Biochemist: The target is acyl carrier protein from Eubacteriales.

Target sequence: MKHELTQEEILVEIKDILSEYVEITRPLTSADRLIDDLGLDSFLIVYFITEIEDCFEIDIPETDFIELVTVKDLCERIQLEIKKHSTY

Starting minibinder: SKKREKIYEFESKNKPILTKIRNEILEIIKEIIGDEDKELLAFIELILMLIEFRILAYSYKKYEAANQ

Predicted structure:
């Protein structure tokens, strides 16, 4: 039973999803800021996160969205939520 | 991108009513707890706005699936 994804594996998946909202002209890095570097706005970030939740089958509370500033923040949260859903 | 355009078009129909509901909820909250704690009220309004965006996102996904 496989419960863990590396941040690199998560990054590949979120790049594919992100391409629906913005043009990706260079490799995505963990330091990229969702708004300032990638060109999302708060409106589109909610759609992006909602697609991520469907893709990884996780739930991210709305109260935590403001903490997700960079790709790294997002990947770490995705890893955390996958771990929560994988076992009990 | 074409997906961004479709999302904004969909939401122009639905966002005004959701925004009105959000503002009504915020006014009720102000009646209950008062309007002295500006930071708390701003945080509550942000959360309500994020919930509004979530409703629109899920509604769009259902709309998109129905029109494939």
């Amino acid at each position: 039973m496989k419960h863990e994804l590396t941040q690199e594996e998560i990054l590949v998946e979120i790049k594919d999803i992100l391409s629906e909202y913005v043009e990706i002209t260079r490799p995505l890095t963990s330091a990229d800021r969702l708004i300032d570097d990638l060109g999302l706005d708060s409106f589109l970030i909610v759609y992006f996160i909602t697609e991520i939740e469907d893709c990884f089958e996780i739930d991210i509370p709305e109260t935590d969205f403001i903490e997700l500033v960079t790709v790294k923040d997002l990947c770490e949260r995705i890893q955390l939520e996958i771990k929560k859903h994988s076992t009990y | 991108s074409k997906k961004r355009e479709k999302i904004y078009e969909f939401e122009s129909k639905n966002k005004p009513i959701l925004t009105k509901i959000r503002n009504e909820i915020l006014e009720i909250i102000k009646e209950i707890i008062g309007d002295e704690d500006k930071e708390l009220l701003a945080f509550i309004e942000l959360i309500l706005m994020l919930i509004e965006f979530r409703i629109l996102a899920y509604s769009y996904k259902k709309y998109e699936a129905a029109n494939q």

Structural biologist: Every structure and effect here is a computer prediction, not a measurement.

Biochemist: What does K15->Q + L50->F do to the binder in the first round?

Structural biologist: Computed binding goes up, and this becomes the template, the design that further substitutions build on. On the binder's second helix, L50 lies against target E62 and F65; the larger phenylalanine also reaches V46. Position 15 has no lasting target contact either way, so better hydrophobic filling is the likelier cause, though the pair leaves that open.

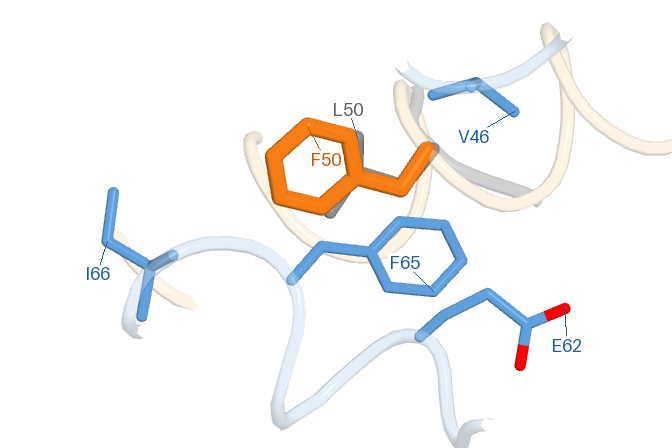
Binder L50->F, with the old side chain gray, the new one orange, and target V46, E62, F65 and I66 blue. In every panel, a dashed line is a polar contact in that particular model; the text follows the consensus of the predictions, so the two can differ.

Biochemist: What about R54->D + K61->V?

Structural biologist: Computed binding goes down sharply. In the template, binder R54 forms salt bridges with target E53 and E62 and hydrogen-bonds to the I60 backbone, while binder K61 pairs with target E51 and D54. The variant cannot be placed reliably, plausibly because this acidic surface needs positive partners.

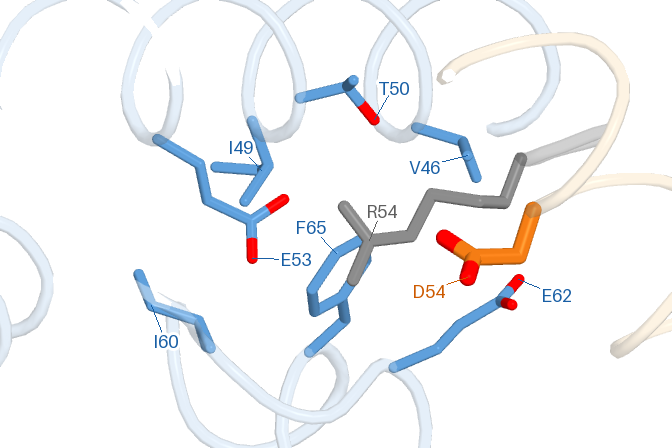
Binder R54->D beside target E53, I60 and E62.

Biochemist: And E11->L + F53->E?

Structural biologist: Computed binding goes down, so the template stays. Position 11, on the binder's first helix, touches target F43 with either side chain. Binder F53 covers target S42, F43 and V46, whereas glutamate loses S42. Putting a charge against that greasy patch is probably costly.

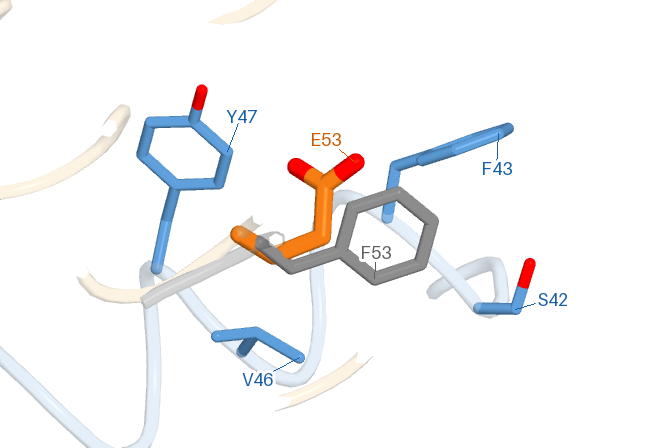
Binder F53->E against target S42, F43 and V46.

Biochemist: How does R4->L fare alone?

Structural biologist: It sends computed binding up and joins the template. The arginine, on the first helix, touches target Y21 and L44 and hydrogen-bonds to the Y21 backbone. Leucine keeps only L44. A nonpolar neighbor may suit that residue, but the contacts alone don't explain the gain.

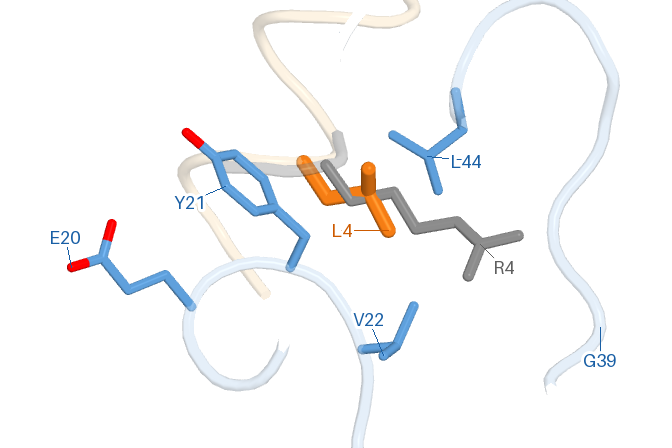
Binder R4->L near target Y21 and L44.

Biochemist: What happens with F53->I + R54->I?

Structural biologist: Computed binding goes far down, and no dependable complex emerges. The binder gives up both the ring lying on target F43 and V46 and the charge pairing with target E53 and E62. Isoleucine presumably replaces neither.

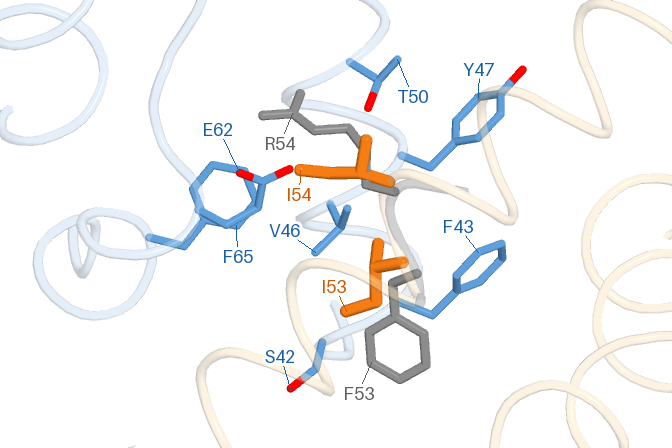
Binder F53->I + R54->I, overlaid on the template's pose, near target F43, V46 and E62.

Biochemist: Near the N-terminus, what does K3->F do?

Structural biologist: Computed binding is about level, so lysine stays. Binder K3 pairs with target E20 and leans on Y21. Phenylalanine keeps Y21 and trades the salt bridge for contact with target Y47, perhaps an even exchange.

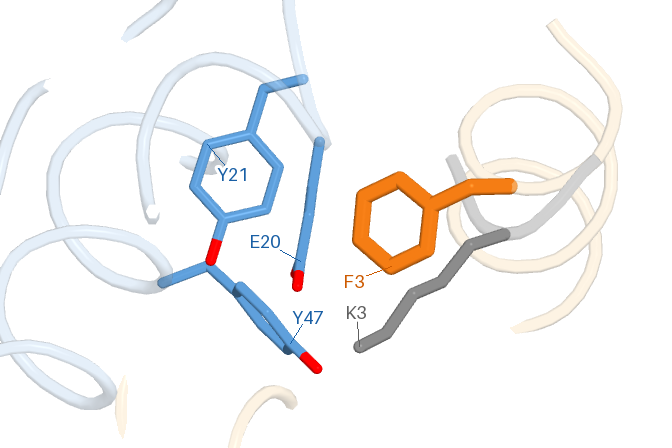
Binder K3->F with target E20, Y21 and Y47.

Biochemist: And F53->V + R54->K?

Structural biologist: Computed binding goes down steeply, leaving the pose uncertain. Lysine keeps the charge, but may not reproduce arginine's network with target E53, E62 and I60. Valine also offers target F43 much less surface than a ring does, so either substitution could be responsible.

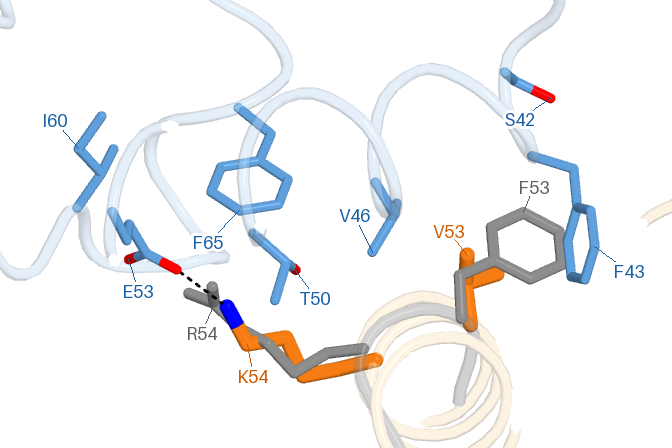
Binder F53->V + R54->K near target F43, V46, E53 and I60.

Biochemist: What comes of I51->Y + R54->Y?

Structural biologist: Computed binding again goes a long way down. Binder position 51 touches target E62 before and after. Binder Y54 spreads over target V46, T50, E62 and F65 and hydrogen-bonds to E53, but arginine's salt bridges and backbone bond are gone. Added packing seems a poor replacement for them.

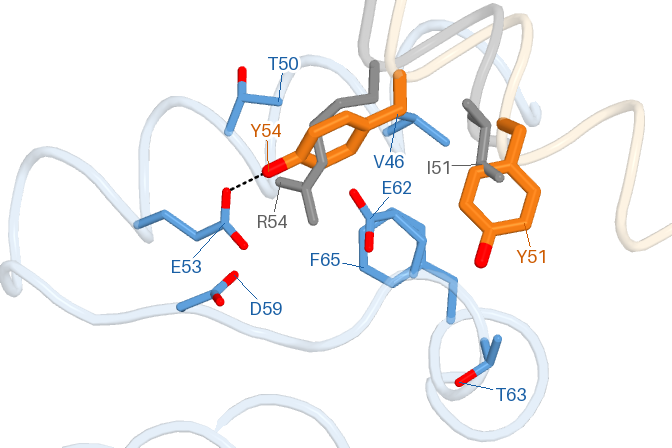
Binder I51->Y + R54->Y among target V46, T50, E53, E62 and F65.

Biochemist: How about I7->L + I17->A?

Structural biologist: Computed binding goes up, and both enter the template. On the first helix, I7 meets target Y21, F43 and Y47, while leucine keeps only F43 and Y47. Binder position 17 has no consistent target contact. Both new residues favor helices, which might help, but the contacts offer no clear reason.

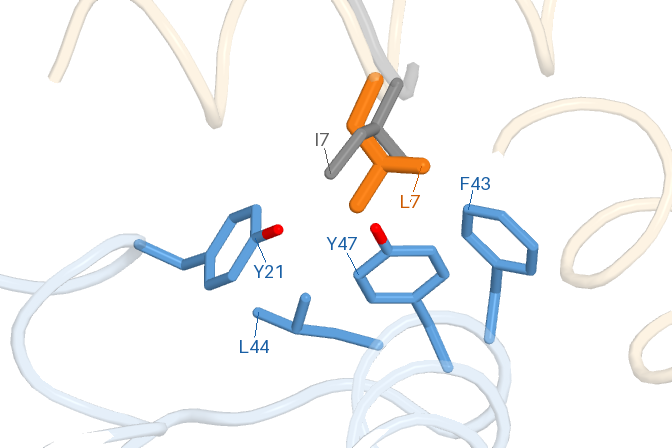
Binder I7->L facing target Y21, F43 and Y47.

Biochemist: What does F53->I do by itself?

Structural biologist: It takes computed binding far down. Isoleucine still touches target F43 and V46 but no longer S42. With binder R54 retained, this round isolates position 53, and suggests that the site wants the reach and flat face of a ring as well as hydrophobicity.

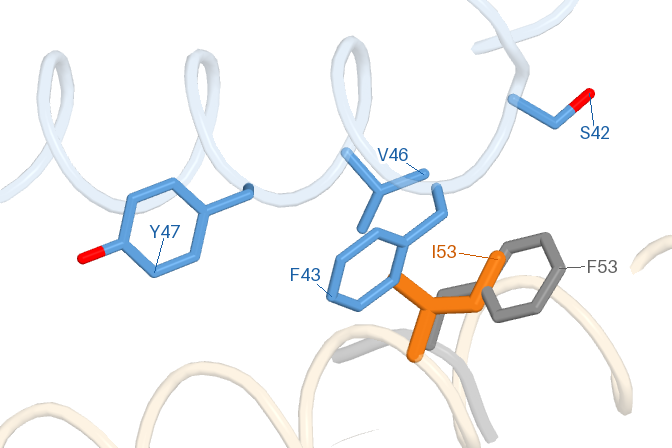
Binder F53->I against target S42, F43 and V46.

Biochemist: And S1->E + Y60->T?

Structural biologist: Computed binding goes down heavily, with no trustworthy placement. Binder S1, at the N-terminal tip, hydrogen-bonds to the backbone of target Y21, and binder Y60 rests on target Y47. Glutamate might be repelled by target E20, or threonine might be too short to reach Y47.

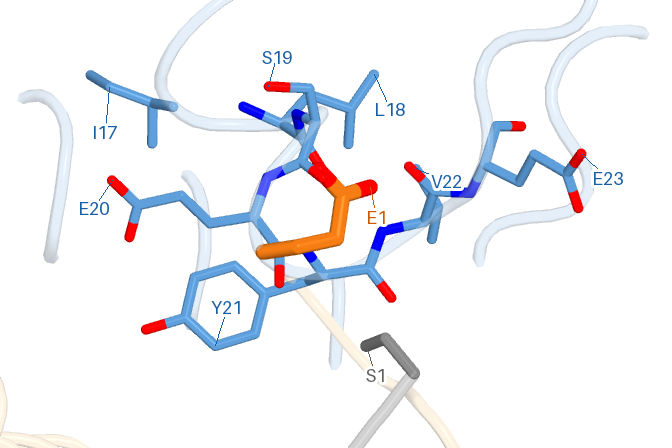
Binder S1->E, overlaid on the template's pose, near target E20, Y21 and E23.

Biochemist: What about S1->W + K3->N?

Structural biologist: Computed binding goes down by a wide margin, and the new contacts are unresolved. The substitutions replace the serine that bonds to target Y21 and the lysine that pairs with target E20. Tryptophan may be too bulky at that tip.

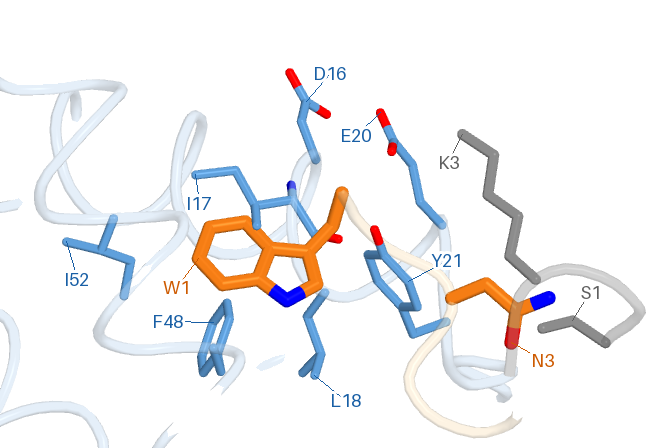
Binder S1->W + K3->N, overlaid on the template's pose, near target E20 and Y21.

Biochemist: Then how does K3->N + F50->L fare?

Structural biologist: Computed binding hardly moves, and the template stands. Binder N3 swaps the salt bridge to target E20 for a backbone hydrogen bond, and binder L50 keeps target F65 while losing V46 and E62. Tolerating N3 here points suspicion at tryptophan in the previous round. It also cautions against crediting F50 alone for the first gain.

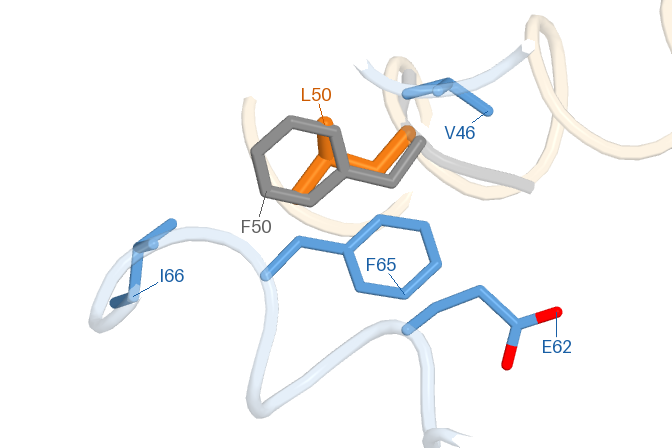
Binder F50->L beside target V46, E62 and F65.

Biochemist: What happens with F53->W + A57->Y?

Structural biologist: Computed binding goes down. Tryptophan retains phenylalanine's partners, and binder Y57 adds target E51 and a hydrogen bond to D54 to alanine's contacts with Y47 and T50. However, binder R54 loses its bond to the target I60 backbone, so the added bulk may disturb the surrounding fit.

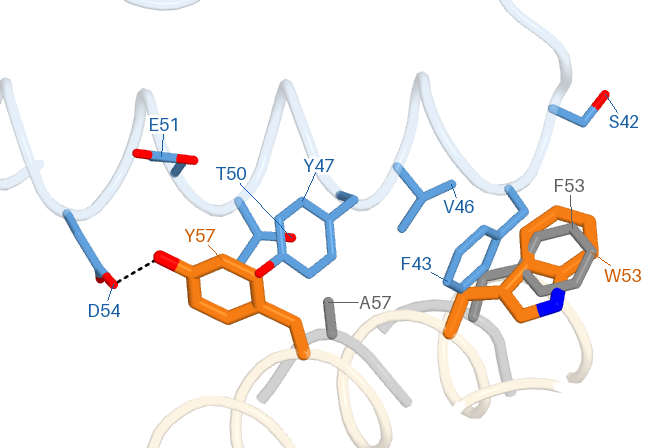
Binder F53->W + A57->Y along target F43, V46, Y47, T50 and D54.

Biochemist: And K3->M + R54->L?

Structural biologist: Computed binding goes down markedly, and the binder finds no convincing position. Neither new side chain can form the old salt bridges to target E20, E53 and E62. Since binder position 3 tolerates other uncharged residues, losing R54 is the likelier cause of so large a fall.

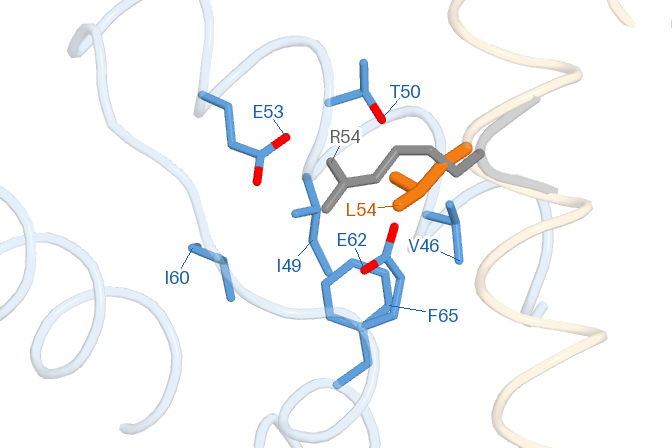
Binder R54->L, overlaid on the template's pose, near target E53, I60 and E62.

Biochemist: What does Y8->K + K62->E do?

Structural biologist: Computed binding goes up, making this the template. On the first helix, Y8 hydrogen-bonds to target D41 and touches F43; lysine instead forms a salt bridge with D41. Binder position 62 makes no persistent target contact in either form. That points to the new charge pair, without isolating it.

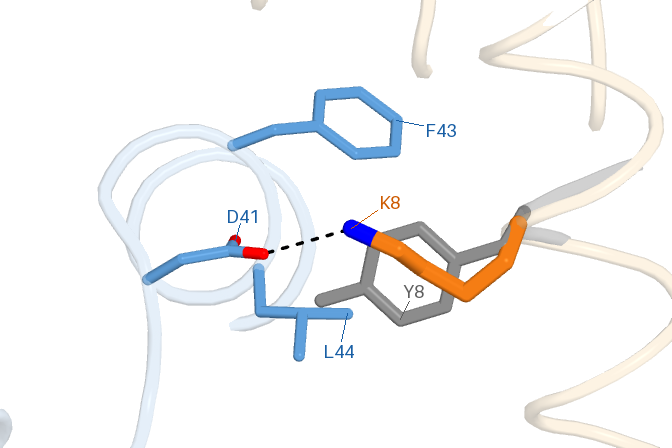
Binder Y8->K near target D41, F43 and L44.

Biochemist: What about the reversal, L4->R?

Structural biologist: Computed binding is essentially unchanged, so leucine remains. Arginine keeps target L44, adds contact with Y21 and hydrogen-bonds to the backbones of target Y21 and G39. Leucine's earlier advantage apparently depends on its surroundings, since nearby binder positions 7 and 8 now differ.

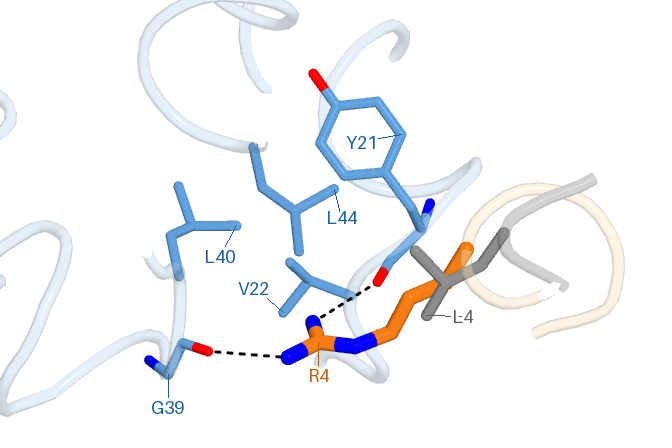
Binder L4->R with target Y21, G39 and L44.

Biochemist: And F53->D + L56->N?

Structural biologist: Computed binding goes far down. Both binder positions still touch target F43, and aspartate keeps V46 while losing S42. Charged and polar groups now lie against a hydrophobic patch, probably shedding water with little in return.

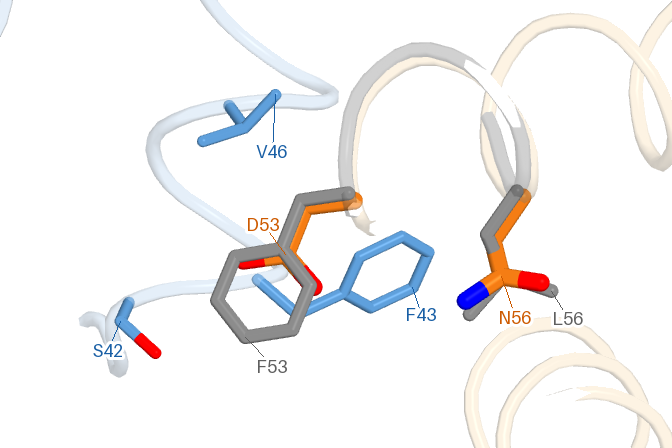
Binder F53->D + L56->N against target S42, F43 and V46.

Biochemist: Which design comes out best overall?

Structural biologist: The template carrying R4->L + I7->L + Y8->K + K15->Q + I17->A + L50->F + K62->E. Its computed binding is far above the starting design's, and its interface is confidently predicted.

Final sequence: SKKLEKLKEFESKNQPALTKIRNEILEIIKEIIGDEDKELLAFIELILMFIEFRILAYSYKEYEAANQ

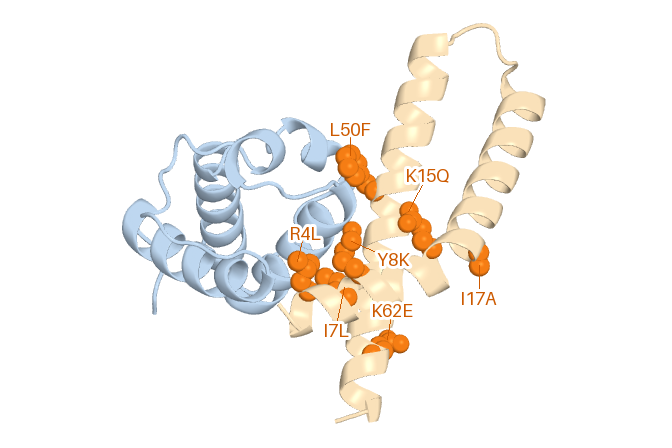
The whole final complex, with the target pale blue, the binder pale orange, and side chains that differ from the start as orange spheres.

Biochemist: So what does this target want from a binder?

Structural biologist: The predictions favor a hydrophobic center bordered by positive charges. The clearest requirement is phenylalanine at binder position 53, over target S42, F43 and V46. Around it, binder L7, L56, A57 and Y60 cover target F43 and Y47, while phenylalanine or leucine at 50 meets target F65.

At the border, they favor arginine at binder position 54 for target E53, E62 and the I60 backbone. Every variant replacing it fares far worse, although each carries another substitution too. Lysines at binder positions 8 and 61 appear to suit target D41 and the E51 and D54 pair, respectively. Binder positions 3 and 4 are more forgiving.

The predictions argue against acidic or branched aliphatic residues at 53 and against removing R54. Less certainly, they disfavor enlarging 53 and 57 together, an acidic or bulky residue at 1, and shortening Y60. Extra contacts alone do not reliably raise computed binding.